Binding a strand surface on an oligoketide cyclase/lipid transport protein

A site built mostly from strands poses a mixed chemical problem: nonpolar side chains, charged groups and polar backbone lie close together, and a binder must make up for the water it displaces from them. Here the site belongs to an oligoketide cyclase/lipid transport protein from Gammaproteobacteria, and the binder is a helical minibinder of 63 residues. All structures and outcomes are model predictions, so experiments might show something different.

Target sequence, possibly one domain of the protein: MRLPQISRSALVTYSAERMYDLVNDVRAYPEFLPWCGMTEVIQESSDEMLARIQVSKGSVRHAFTTRNSLVRPSEIILTLVDGPFRKLQGRWSFLALDEAACKVALALEYELTGALTGVALGPVFSQAAGTMVDAFCKRAQAIYR

Starting binder: SEERENERIIRAIFGNPKKQEEGAAVLIEMLLAGSEEAQTLYEQASRNPERKAIFEKALRELQ

Computed backbone of the complex, before any changes:
Amino acid sequence: MRLPQISRSALVTYSAERMYDLVNDVRAYPEFLPWCGMTEVIQESSDEMLARIQVSKGSVRHAFTTRNSLVRPSEIILTLVDGPFRKLQGRWSFLALDEAACKVALALEYELTGALTGVALGPVFSQAAGTMVDAFCKRAQAIYR
Amino acid sequence: SEERENERIIRAIFGNPKKQEEGAAVLIEMLLAGSEEAQTLYEQASRNPERKAIFEKALRELQ
């Protein structure tokens, strides 16, 4: 059985709603994610978002677009639309423990296109994805208190 | 300060007797996945024998 490449979770003393809203605020990502150069919300509705994210660190600059299926406050499913991946699929989940606490989790599976792209982008994206849950927990501490 | 923050999480897990086994299972699953945060929380919560017993029950049910 193959597990996702990234599977990270954390317990926080913020509601599922607050953590969901923080993760779904894609426009704010460049403010606190050092790997994120810019973002664009191309389309959004109550149950779907089309978002473009630029990975930018050092000489590495690559953008990708996902279609996000939204179930507030519990789930965001990321599906690749365009980018330097053969596949990219992710799932954010927000499991309420009580009214003011939840488990935040990210499961992510991806494969980059081409060997050259993998050498350049792979380490940056791997580190970004591996630290993303912790980055949002830290962001919550900064803006909600 | 870290111990106080951990205790708030632990109280969120164990604060509702009807849901505490479910919350304990969440923490156990994180432990099995290698979470260092979950290990710290488990150790702190297990200082209380009633909470430790709930963890032991949840672990048996996952096997």

At the outset, binder I9 in helix 1 rests against target L11. In helix 2, V26 meets target K103, and M30 lies against target A10 and L11. In helix 3, E37 hydrogen-bonds to the backbone of target L11. Each step mutates the parent, meaning the best design so far, and is judged against it.

Step 1. E37F is predicted to impair binding severely. The parent's glutamate hydrogen-bonds to the backbone of target L11, whereas the mutant has no reliable bound arrangement. A phenylalanine side chain cannot make that bond, and its bulk may also fit poorly beside the strand. The parent stays.

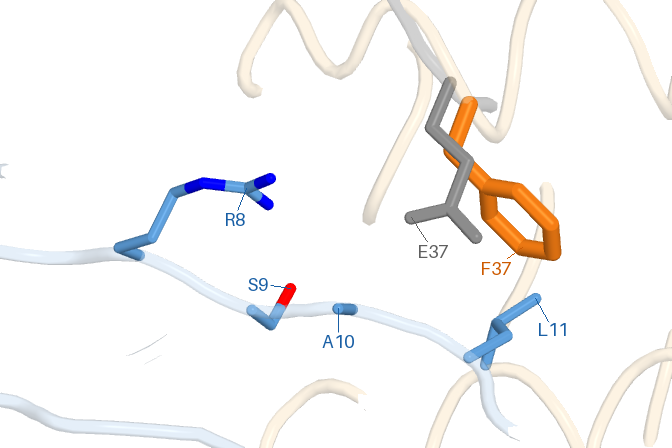
E37F laid onto the parent's pose, with the old side chain gray, the new one orange, and target R8, S9, A10 and L11 blue. In every panel, a dashed line is a polar contact in that particular model; the text counts only contacts that most of the models share.

Step 2. I9Y: predicted binding deteriorates sharply versus the parent. Isoleucine makes a nonpolar contact with target L11, but with tyrosine the binder cannot be placed confidently. The long, rigid side chain may need more room than this position offers, and I9 is retained.

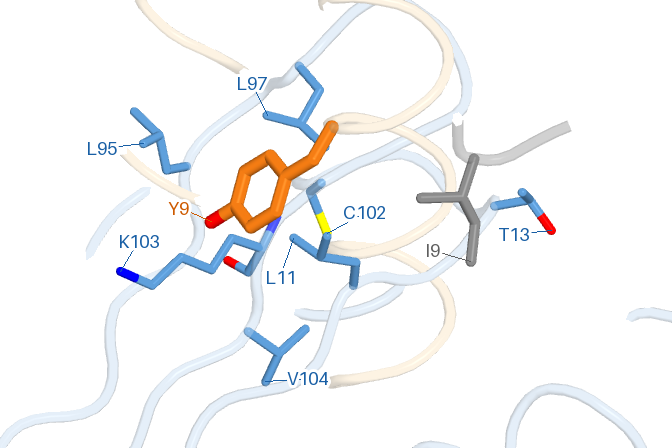
I9Y laid onto the parent's pose, with target residues including L11, T13, L97 and K103.

Step 3. The I9E mutant looks like a large setback in the predictions. Isoleucine's packing against target L11 gives way to an uncertain pose. A likely reason is the cost of stripping water from a carboxylate next to a leucine, so size need not be the only constraint here. The mutation is dropped.

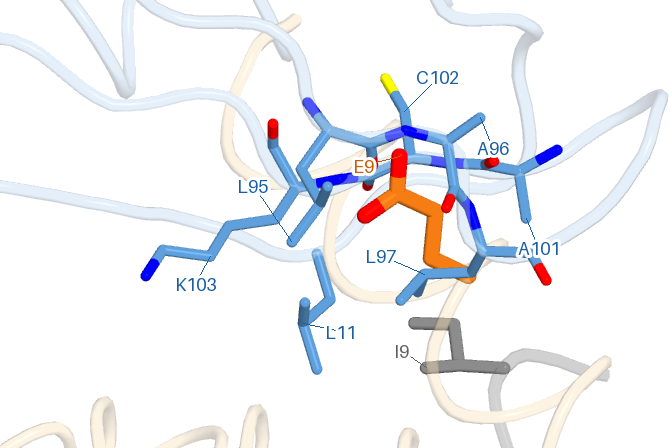
I9E laid onto the parent's pose, near target L11, L95, L97 and K103.

Step 4. For the L59K variant, we'd expect binding to be on par with the parent's. Neither side chain at this helix 4 position keeps steady contact with the target. Elsewhere, binder R8 gains packing and a hydrogen bond with target T13, without evident net benefit. The parent keeps L59.

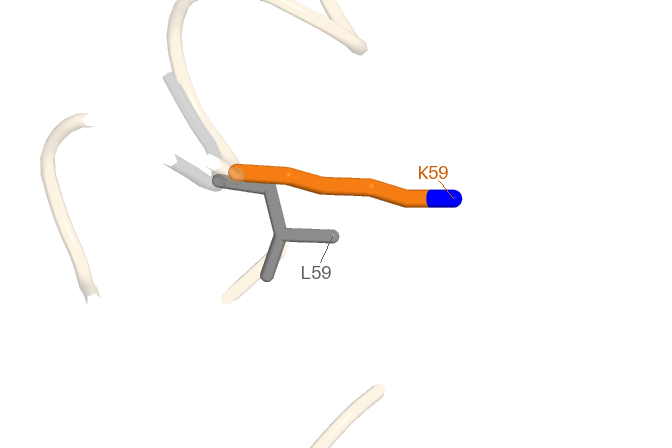
L59K, with no target residue close enough to be drawn.

Step 5. Where I9W is made, the binder's predicted affinity falls steeply. The parent seats isoleucine against target L11, while the mutant yields no trustworthy complex. Together with tyrosine, this suggests that large aromatic rings overfill the space. I9 stays.

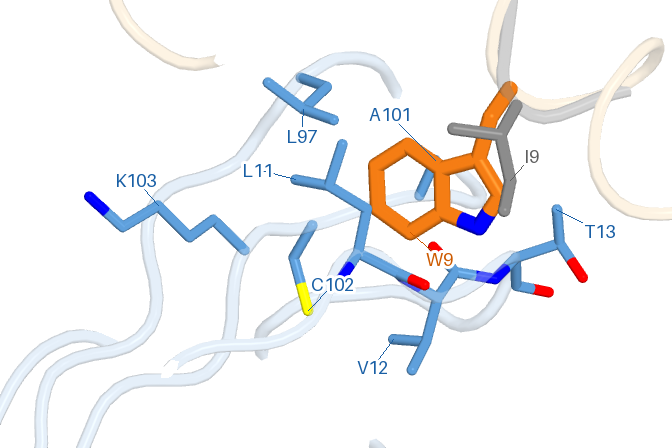
I9W overlaid on the parent's pose, near target L11, T13, L97 and K103.

Step 6. M30Y probably impairs binding greatly, according to the model. Methionine lies across target A10 and L11, but the tyrosine variant has no dependable placement. A flexible chain can presumably follow the strand surface where a rigid ring cannot. The parent is unchanged.

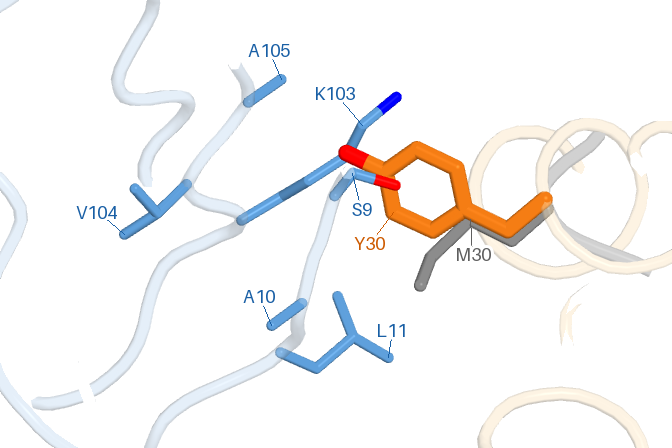
M30Y overlaid on the parent's pose, near target S9, A10, L11 and K103.

Step 7. E5T: predicted binding improves greatly over the parent. In helix 1, glutamate has no steady target contact, and threonine only grazes target T13. However, binder R8 and I9 now pack against that loop residue, and binder E29 forms a salt bridge with target K103. The shorter, neutral side chain may let the whole binder settle better. E5T is carried forward.

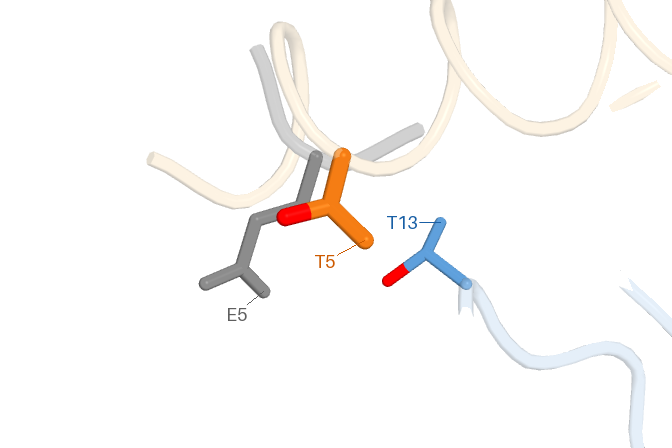
E5T beside target T13.

Step 8. Frankly, the modelled E37W mutant looks like a big move backward. Glutamate's hydrogen bond to the target L11 backbone is replaced by no well-defined interface. Tryptophan can donate a hydrogen bond but, like phenylalanine, is bulky and lacks an oxygen to accept one, which may explain both results. The E5T parent stays.

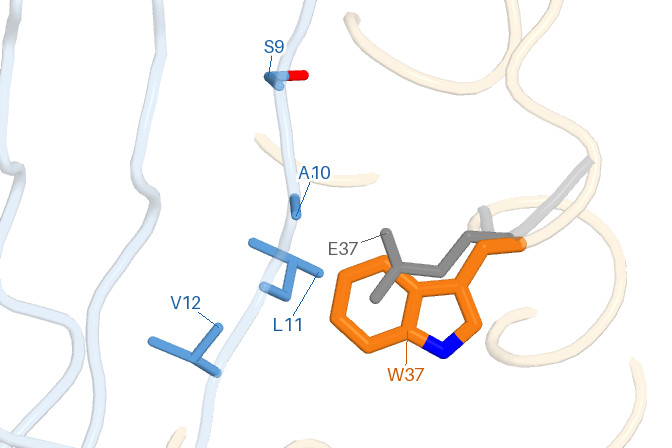
E37W laid onto the parent's pose, beside target S9, A10, L11 and V12.

Step 9. For the M30S variant, we'd expect binding to be far weaker than the parent's. In this parent, methionine touches target L11 and K103; with serine, the binder's position becomes uncertain. Serine is probably too short and polar to replace that packing, and it is not kept.

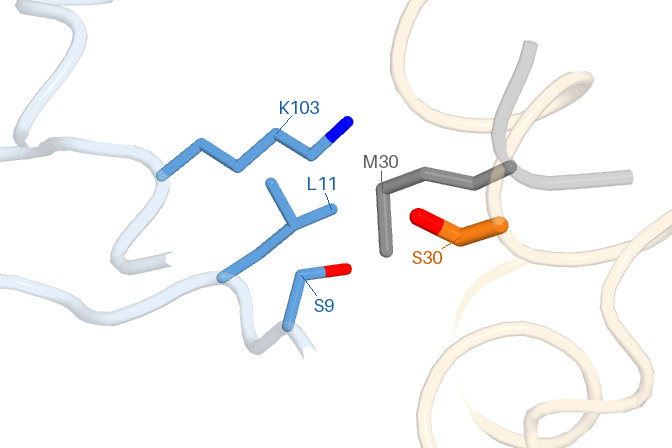
M30S with target S9, L11 and K103.

Step 10. With M30A, computed affinity drops heavily. Methionine's contacts with target L11 and K103 again give way to an unreliable pose. Alanine is nonpolar, so serine's hydroxyl is unlikely to be the whole problem: reach seems to matter too. M30 remains.

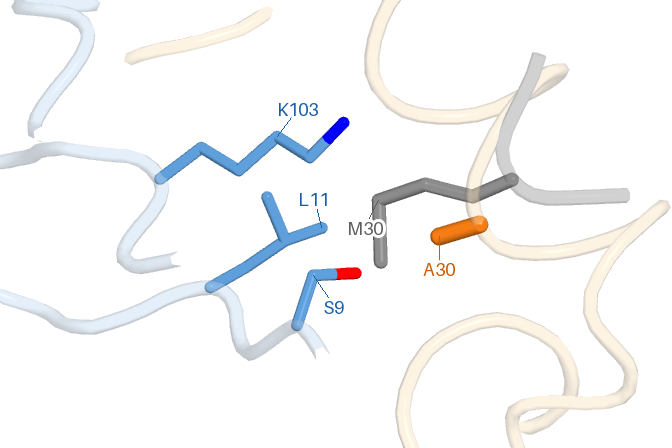
M30A with target S9, L11 and K103.

Step 11. I13V is predicted to impair binding. In helix 1, isoleucine lightly brushes target L11 and L97, while valine brushes only L97. Binder M30 also loses its packing against target K103. Even a light contact may therefore help position the surrounding interface. The parent keeps I13.

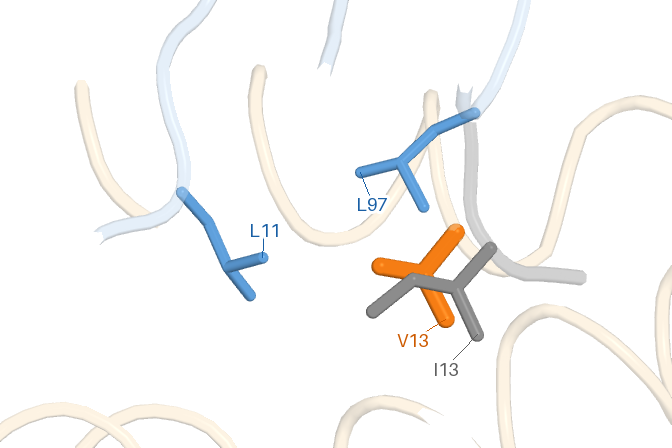
I13V with target L11 and L97.

Step 12. M30R: modelled binding deteriorates drastically versus the parent. Methionine rests on target L11 and K103, but no convincing complex emerges with arginine. Although long and flexible, arginine would bring positive charge beside a leucine and a lysine, which is probably costly. It is set aside.

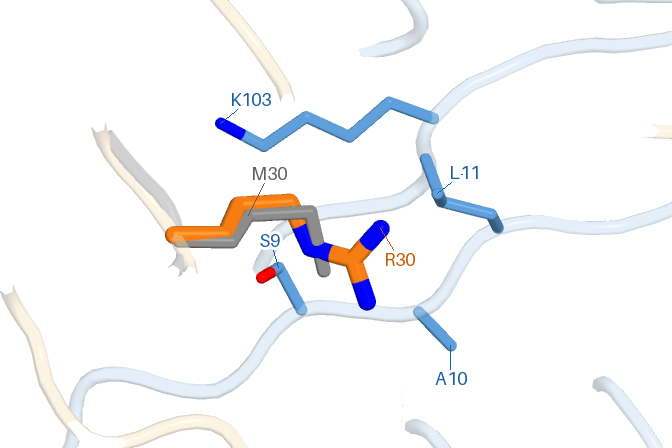
M30R overlaid on the parent's pose, near target S9, A10, L11 and K103.

Step 13. The I9V mutant looks like a loss in the predictions. Isoleucine contacts target L11 and T13 in this parent, whereas valine keeps only L11. Valine preserves the branched, nonpolar character but is a carbon shorter, which plausibly explains a milder penalty than the aromatic or charged replacements incur. I9 is retained.

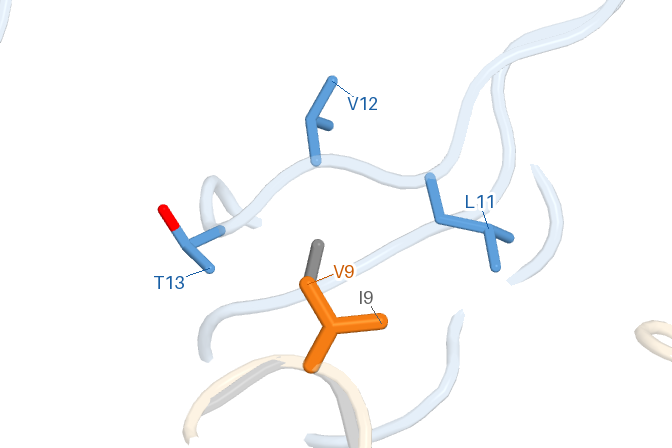
I9V with target L11, V12 and T13.

Step 14. For the L41F variant, we'd expect weaker binding than the parent's. Both side chains pack against target L11 from helix 3, so the contacts do not explain the difference. The parent keeps leucine.

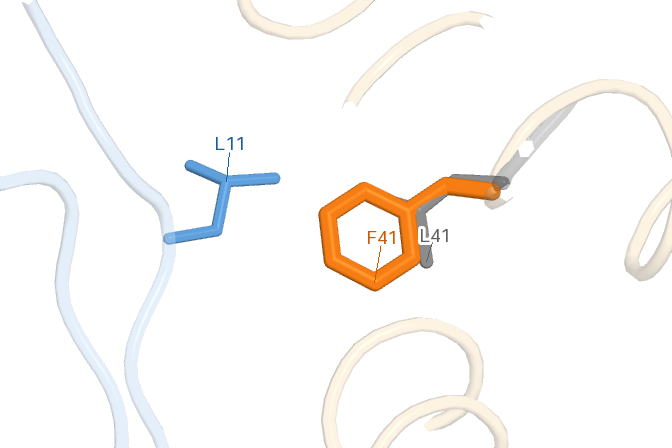
L41F beside target L11.

Step 15. Where E37Q is made, the binder's predicted affinity climbs. Glutamine preserves glutamate's hydrogen bond to the target L11 backbone and adds packing against the same residue. Its neutral amide has similar reach, can both accept and donate hydrogen bonds, and is probably easier to bury than a carboxylate. The parent becomes E5T+E37Q.

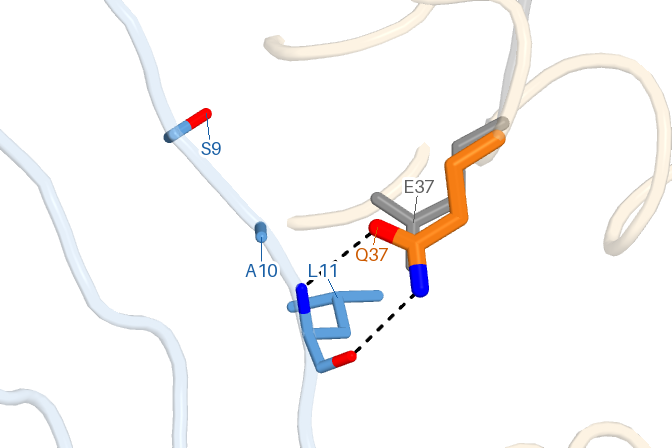
E37Q with target S9, A10 and L11.

Step 16. G23H probably improves binding, the model suggests. Glycine in helix 2 makes no lasting target contact, while histidine reaches target L97. Binder V26 also regains its packing against target K103. The ring may fill unused space, and replacing glycine may steady the helix, though this step cannot separate those effects. G23H joins the parent.

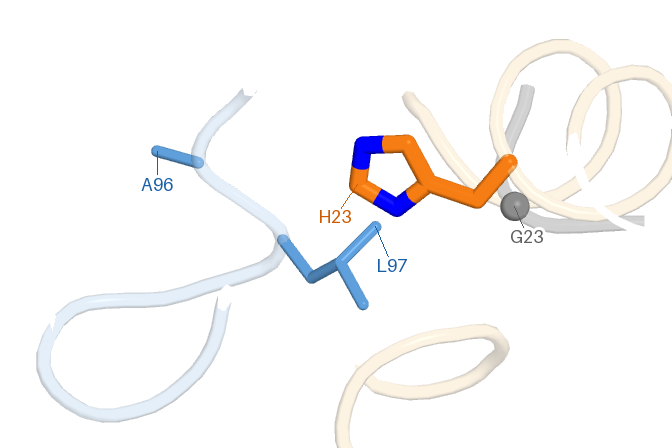
G23H with target A96 and L97.

Step 17. R8K: predicted binding holds steady versus the parent. From helix 1, arginine lies against target T13 and forms a salt bridge with target D98. Lysine keeps only the T13 contact, suggesting that the bridge adds little, as is common when water competes for charged groups. The parent keeps R8.

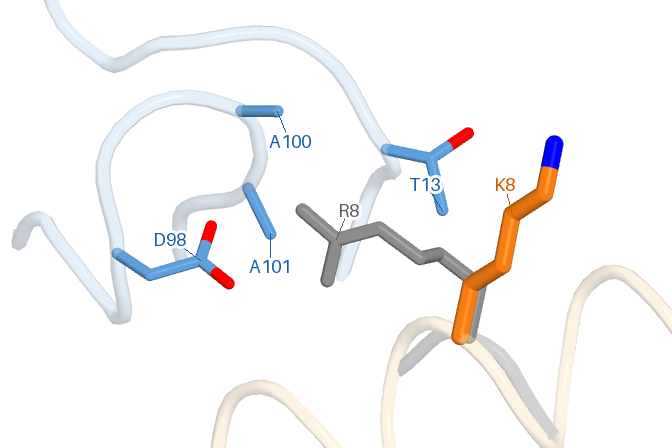
R8K with target T13, D98, A100 and A101.

The best design in the series is E5T+G23H+E37Q, which has a confidently modelled interface and is predicted to bind far better than the start.

Final binder: SEERTNERIIRAIFGNPKKQEEHAAVLIEMLLAGSEQAQTLYEQASRNPERKAIFEKALRELQ

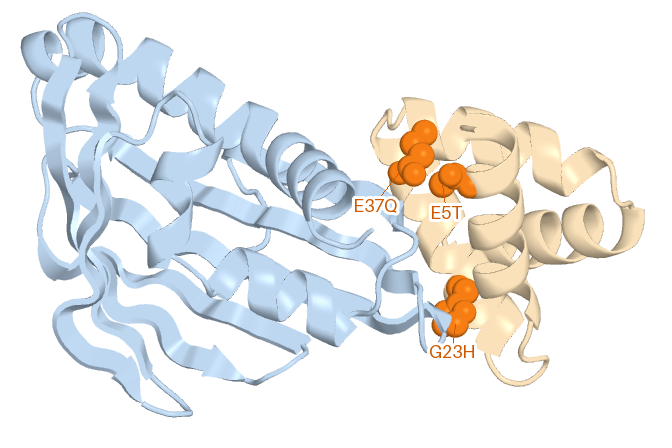
The final complex, with the target pale blue, the binder pale orange, and the side chains from E5T+G23H+E37Q as orange spheres.

The predictions favor a binder that surrounds target L11 with well-fitted nonpolar side chains while hydrogen-bonding to its backbone. Binder positions 9, 30 and 37 carry this interface. Position 9 prefers isoleucine, reaching target L11 and T13. Position 30 prefers long, flexible, uncharged methionine, which in the final design spans target S9, A10, L11 and K103. Position 37 does best with glutamine's neutral amide.

Around that core, the predictions favor threonine over glutamate at binder position 5 and histidine over glycine at 23, facing target L97. Binder A12 also meets target L97 and D98, and V26 meets target K103, though neither binder position is varied. Arginine and lysine serve about equally at position 8, and position 59 tolerates lysine. The changes to avoid are large aromatic rings at 9, 30, 37 or 41, an acid at 9, arginine at 30, and shorter side chains at 9, 13 or 30.